Target, a DUF29 domain-containing protein from Planktothrix: MEKLSQYQSLYEKDYYLWLQKTSEILDTRQLNQLDIDNLKAEIKNLKFNVKENLKTRLKTLIGNLLKLKYWTSEKEYNARGWLNNVIEQRLKIELSLEDSPSLRTLLDEIFLDCYDQARTDTLKTHQLPRDLFPLKTPFSLEDILNSDYLP

Starting design, a 90-residue minibinder: MTEERLLLEAKEYQIELLARVKRELVAARAEMERIEREMERKGYSNRELRINMIIAKREFNSLARQIVKLENWIPRTIEMIAEARREAAQ

The predicted pose of the binder on its target:
Amino acid sequence: MEKLSQYQSLYEKDYYLWLQKTSEILDTRQLNQLDIDNLKAEIKNLKFNVKENLKTRLKTLIGNLLKLKYWTSEKEYNARGWLNNVIEQRLKIELSLEDSPSLRTLLDEIFLDCYDQARTDTLKTHQLPRDLFPLKTPFSLEDILNSDYLP
Amino acid sequence: MTEERLLLEAKEYQIELLARVKRELVAARAEMERIEREMERKGYSNRELRINMIIAKREFNSLARQIVKLENWIPRTIEMIAEARREAAQ
Repeated sequence: MEKLSQYQSLYEKDYYLWLQKTSEILDTRQLNQLDIDNLKAEIKNLKFNVKENLKTRLKTLIGNLLKLKYWTSEKEYNARGWLNNVIEQRLKIELSLEDSPSLRTLLDEIFLDCYDQARTDTLKTHQLPRDLFPLKTPFSLEDILNSDYLP
Repeated sequence: MTEERLLLEAKEYQIELLARVKRELVAARAEMERIEREMERKGYSNRELRINMIIAKREFNSLARQIVKLENWIPRTIEMIAEARREAAQ
């Protein structure tokens, strides 16, 4: 009782030591000693981070496609950087979907919100006129993820 | 900027990225070989080394898949450049 409570408190007092002791419990198969609640919290955080990373990649990809399509006055000076990002985000998103095919449903669900957020964030970051990017997405999700599509 | 010029820049970056990922793959293979040599010395039942190999193989496989994708994308970009040139000549 007292030693299990001391171990569990390490999650907040000395996270690295908590990881070491959790690893030792797994190595020795003393599963009745696992800190189940904090381990489930760690798994929850991992799931959240996977989703947020994918969302961030999609928003960044959309933002650069919007700049390539609509910010024609700047395109001659910065299209290389925007294009390089599009290539990298598509690569990383495809790898994520291969690792986790279940994430495809998430992409479908968040796409319109990601467009709205990418539009707003990109206009704000570059101090661009609000009507430069359309309110309704000019892209399908299929085109966004297609390595052959350039606007 | 013309469609042809944009596609040429895409090809250049895809080639640069492919070269970078290939260098990372060499390092990832070397790490797996290092762990394999330690397993030969300390025994293949060593759990820490087996876990380290799982992690190293995951990294290697990720890099290998990136190479395959880029090797598929580059020829398609070259084909699109050729098509853009034919259209500009009309």

The site is a helical face of the target, where L83, I87, L91 and L95 lie among charged residues such as R80, E94 and E98, beside a loop carrying S147, D148 and L150. The binder meets it with two helices. All structures and outcomes here come from computation, and none has been measured. Each design adds mutations to the incumbent, the best binder so far.

What does R76A do in the binder's second helix? The design ranks far lower, and the start remains the incumbent. The arginine forms a salt bridge with target D148, and with alanine the binder has no reliably predicted placement. This charge pair probably anchors the helix to the target's loop.

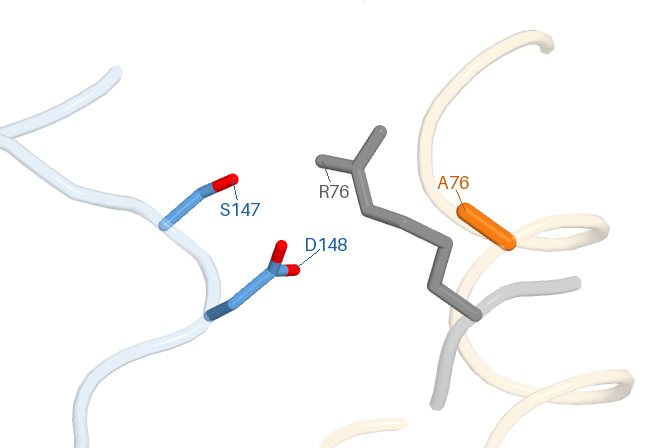
R76A near target S147 and D148, with the old side chain gray, the new one orange and target residues blue. Each close-up shows one of several predicted models, with close polar atoms joined by dashes; the description keeps to bonds found in a majority of the models.

How does M1K+L6R+M80K fare? The modelled interaction gets weaker, so the set is dropped. Binder position 1 loses its hold on target A79, while K80 adds a hydrogen bond to the target's D148 backbone. L6R takes a leucine away from target L83 and L150 and puts a positive charge near target K75. That is a plausible cause, though no mutation is tested alone.

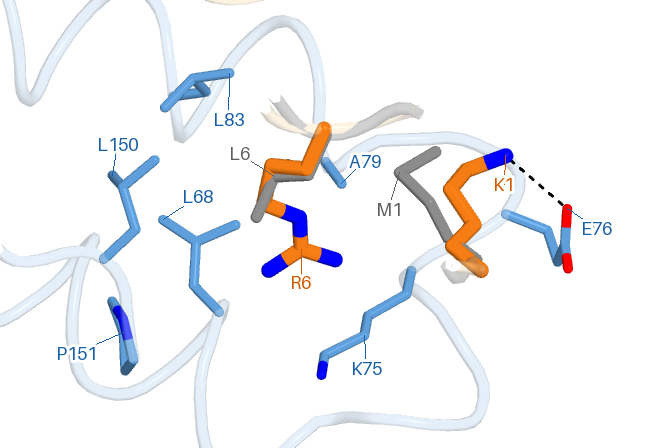
L6R and M1K near target K75, A79, L83 and L150.

And M80A by itself? The ranking hardly moves, and the incumbent stays. The binder's methionine rests against target D148, whereas alanine makes no lasting contact, so this touch appears dispensable.

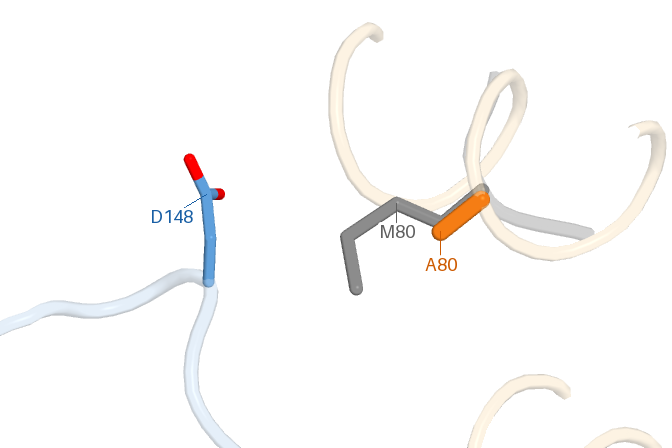
M80A beside target D148.

What comes of E9M, in the first helix? The modelled interaction gets stronger, making this the new incumbent. The glutamate's salt bridge to target R80 disappears, but methionine still lies against that arginine, and binder M1 now touches target E76. Arginine has a hydrocarbon stem beneath its charged tip, and a flexible nonpolar neighbour may suit it better here than an opposite charge.

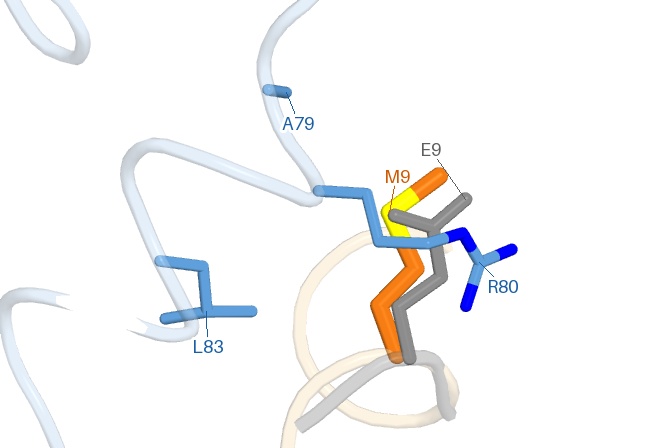
E9M near target A79, R80 and L83.

Where does E3R+A10R+K69F land? It ranks higher, and all three mutations join E9M in the incumbent. Binder R3, replacing a residue with no stable contact, hydrogen bonds to the target's L150 backbone. R10 extends alanine's contact with target L83 to I87 and bonds to the S147 backbone, despite the like charge of target R90 nearby. F69 gives up salt bridges to target E94 and E98 but stays against L91, E94 and L95. Elsewhere, binder R58 pairs with target D99. The credit belongs to the set as a whole.

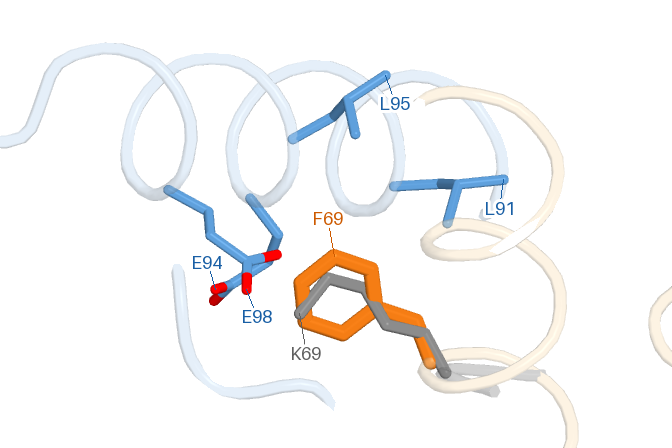
K69F among target L91, E94, L95 and E98.

What happens with R10Q? The design ranks level with the incumbent, which is retained. Glutamine still covers target L83 and I87, shedding both the S147 hydrogen bond and the unfavorable proximity to R90. Those effects may cancel, or both may be small.

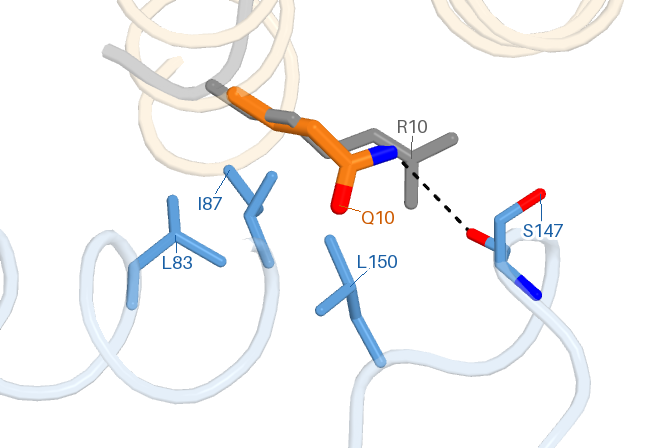
R10Q near target L83, I87, S147 and L150.

How about E12D+R47Q+F69W? The modelled interaction is essentially unchanged, and nothing is carried forward. The shorter binder D12 loses the salt bridge to target R80. Q47 removes a like charge near target R29 and hydrogen bonds to D27, while W69 trades contact with target L95 for a hydrogen bond to E98. Gains and losses could be masking one another.

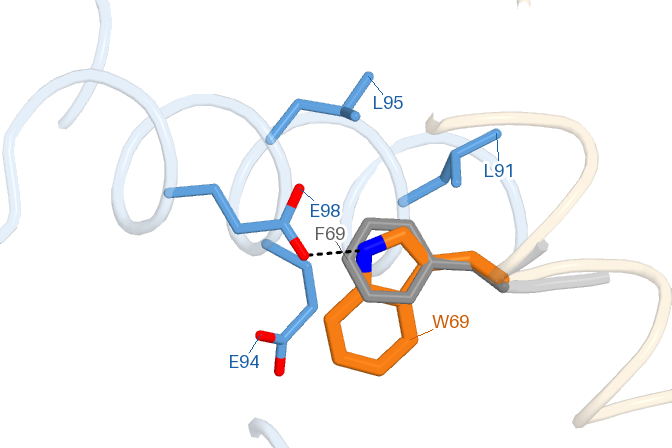
F69W among target L91, E94, L95 and E98.

What does the reversal F69K bring? It ranks about the same, so F69 stays. Lysine touches the same target residues, L91, E94 and L95, and restores the bridges to E94 and E98, while binder R58 loses its bridge to target D99. The aromatic ring therefore seems unnecessary for the earlier gain.

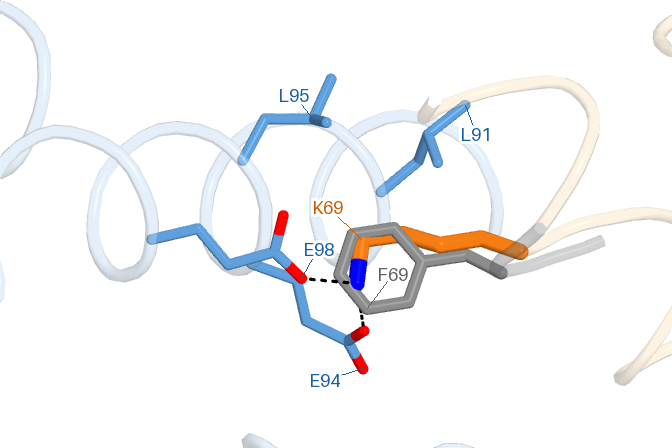
F69K among target L91, E94, L95 and E98.

How does Y13V+R65K+F69H compare? Its rank is similar, leaving the incumbent in place. Binder V13 loses tyrosine's hydrogen bond to target E88, but keeps N84 and I87 and adds R80. K65 exchanges a salt bridge with target E98 for contact with L95, and H69 does roughly the opposite, leaving L95 and hydrogen bonding to E98. The two may compensate for each other.

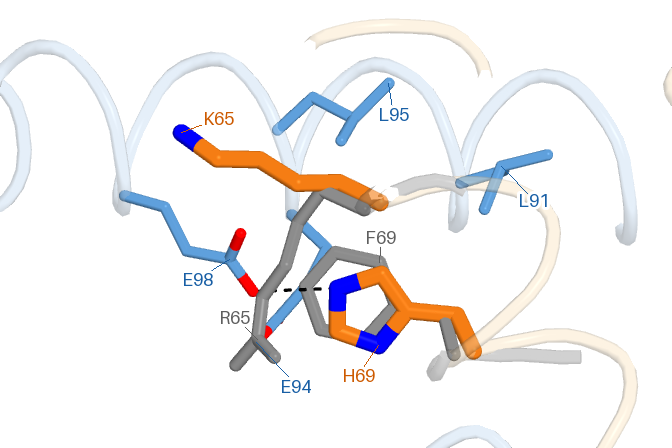
F69H and R65K near target L91, E94, L95 and E98.

What follows from R5E+R10A+N52D? There is no real shift in rank, and the set is left behind. Binder position 5 loses its salt bridge to target E76, A10 touches only target L83, and position 52 has no stable contact either way. Arginine again looks optional at position 10. That leaves E3R as a candidate for the earlier gain, although it is never isolated.

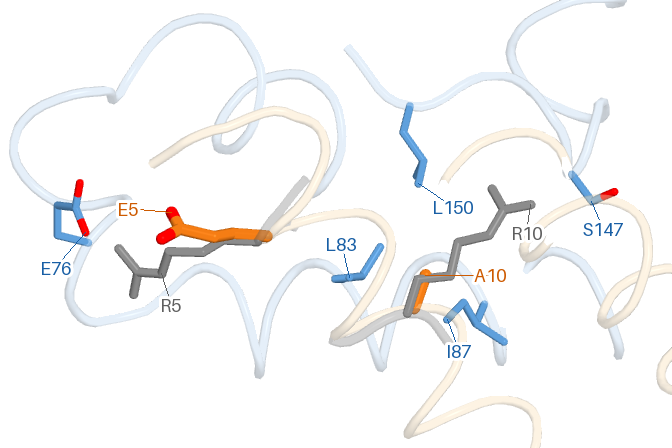
R10A and R5E near target E76, L83, I87 and S147.

What is the effect of M9H? The design ranks lower, and methionine is kept. Histidine hydrogen bonds to target R80 instead of lying against it, and binder M1 loses its side-on contact with target E76. Since glutamate also trails methionine here, nonpolar contact seems to serve this position better than a polar link.

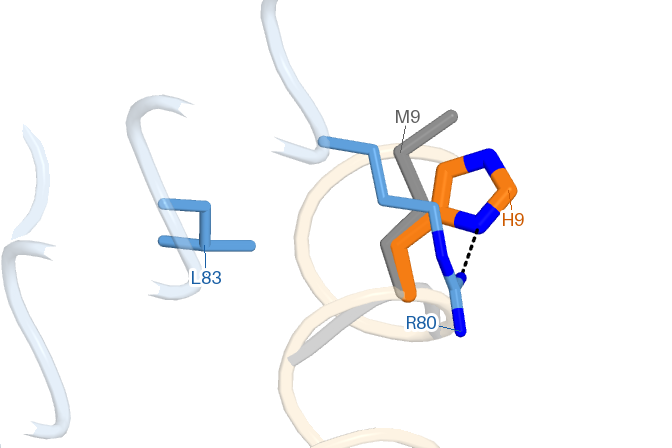
M9H beside target R80 and L83.

And W73Y, in the second helix? The modelled interaction holds steady, and the incumbent keeps its tryptophan. That broad ring touches target R90, L91, E94 and S147, whereas tyrosine offers a hydrogen bond to E94. The contacts do not explain why giving up so much costs so little.

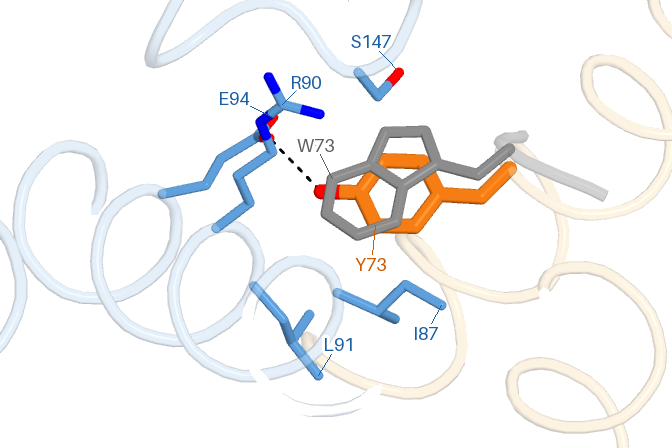
W73Y near target R90, L91, E94 and S147.

What does E12D+Y13Q+R58E produce? A far weaker modelled interaction, so the incumbent stands. The binder shifts on the target, losing the contacts of its M1 with target E76 and its R3 with target L150. Binder D12 and E58 forfeit salt bridges to target R80 and D99. Q13 still touches target I87 and E88, but its hydrogen bond moves from E88 to the N84 backbone. E12D was tolerated in another set, so suspicion falls on a polar residue against I87, an acid near D99, or the combination.

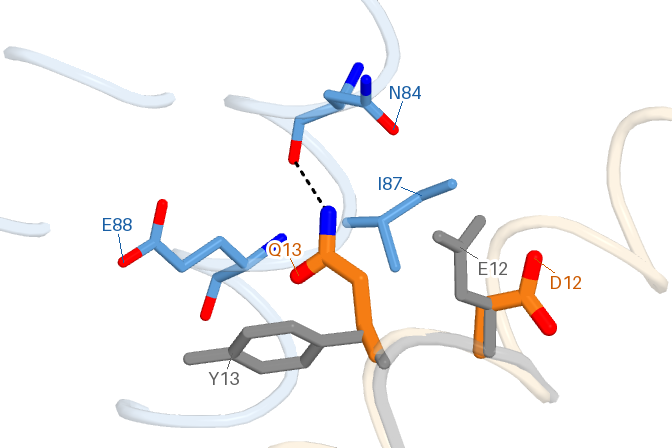
Y13Q and E12D near target N84, I87 and E88, with the old binder laid onto the new pose.

How does R10D+S62A+R76Y turn out? It ranks far lower and is discarded. No dependable placement is predicted, so the new contacts cannot be read. In the incumbent, binder R10 lies against target L83 and I87, S62 only grazes target L95, and R76 pairs with target D148. Losing that pair echoes R76A and could be enough, though an aspartate beside the nonpolar L83 and I87 may also hurt.

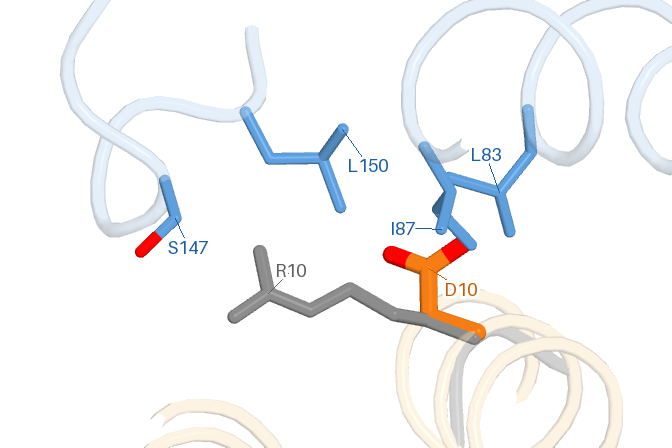
R10D near target L83, I87, S147 and L150, with the variant laid onto the earlier design's pose.

What about R47Y? The rank is much the same, and the incumbent is unchanged. Tyrosine removes the binder's positive charge near target R29 and just brushes D27, suggesting that this edge of the site matters little.

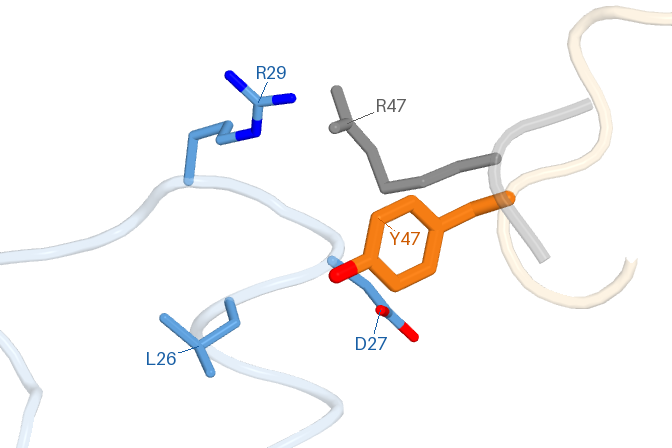
R47Y near target L26, D27 and R29.

The best design overall carries E3R+E9M+A10R+K69F. It ranks far higher than the start, and its interface is predicted with confidence.

Final sequence: MTRERLLLMRKEYQIELLARVKRELVAARAEMERIEREMERKGYSNRELRINMIIAKREFNSLARQIVFLENWIPRTIEMIAEARREAAQ

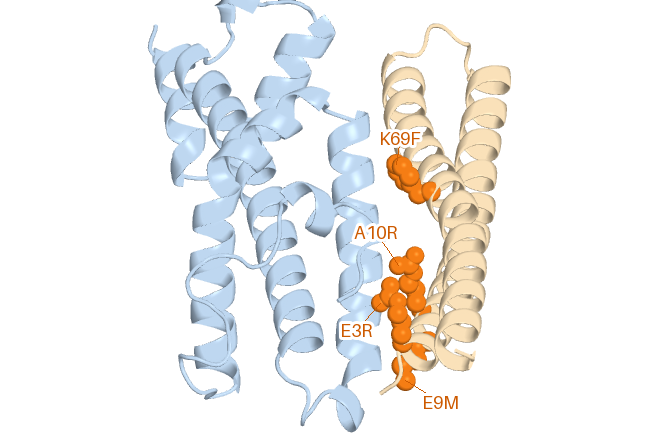
The whole final complex, with the target pale blue, the binder pale orange and side chains that differ from the start as orange spheres.

The predictions favor a binder that covers the target's L83, I87, L91 and L95 and holds its nearby loop. The clearest preferences are arginine at binder position 76, paired with target D148, and methionine at position 9, against target R80. Leucine at 6, against target L83 and L150, and arginine at 3, reaching the L150 backbone, are also worth keeping, though the evidence comes only from combined mutations.

Other binder positions are more forgiving. Position 69, over target L91 and E94, accepts lysine or an aromatic ring, and 73 accepts tryptophan or tyrosine. Position 10 tolerates arginine, glutamine or alanine, and 13 tyrosine or, within one set, valine. Positions 47 and 80 appear to contribute little.

Above all, the predictions argue against removing binder R76, and they also disfavor the polar glutamate and histidine at 9. More tentatively, they warn against a positive charge at 6, acids at 10 or 58, and glutamine at 13. An added hydrogen bond or salt bridge does not by itself make the modelled interaction stronger.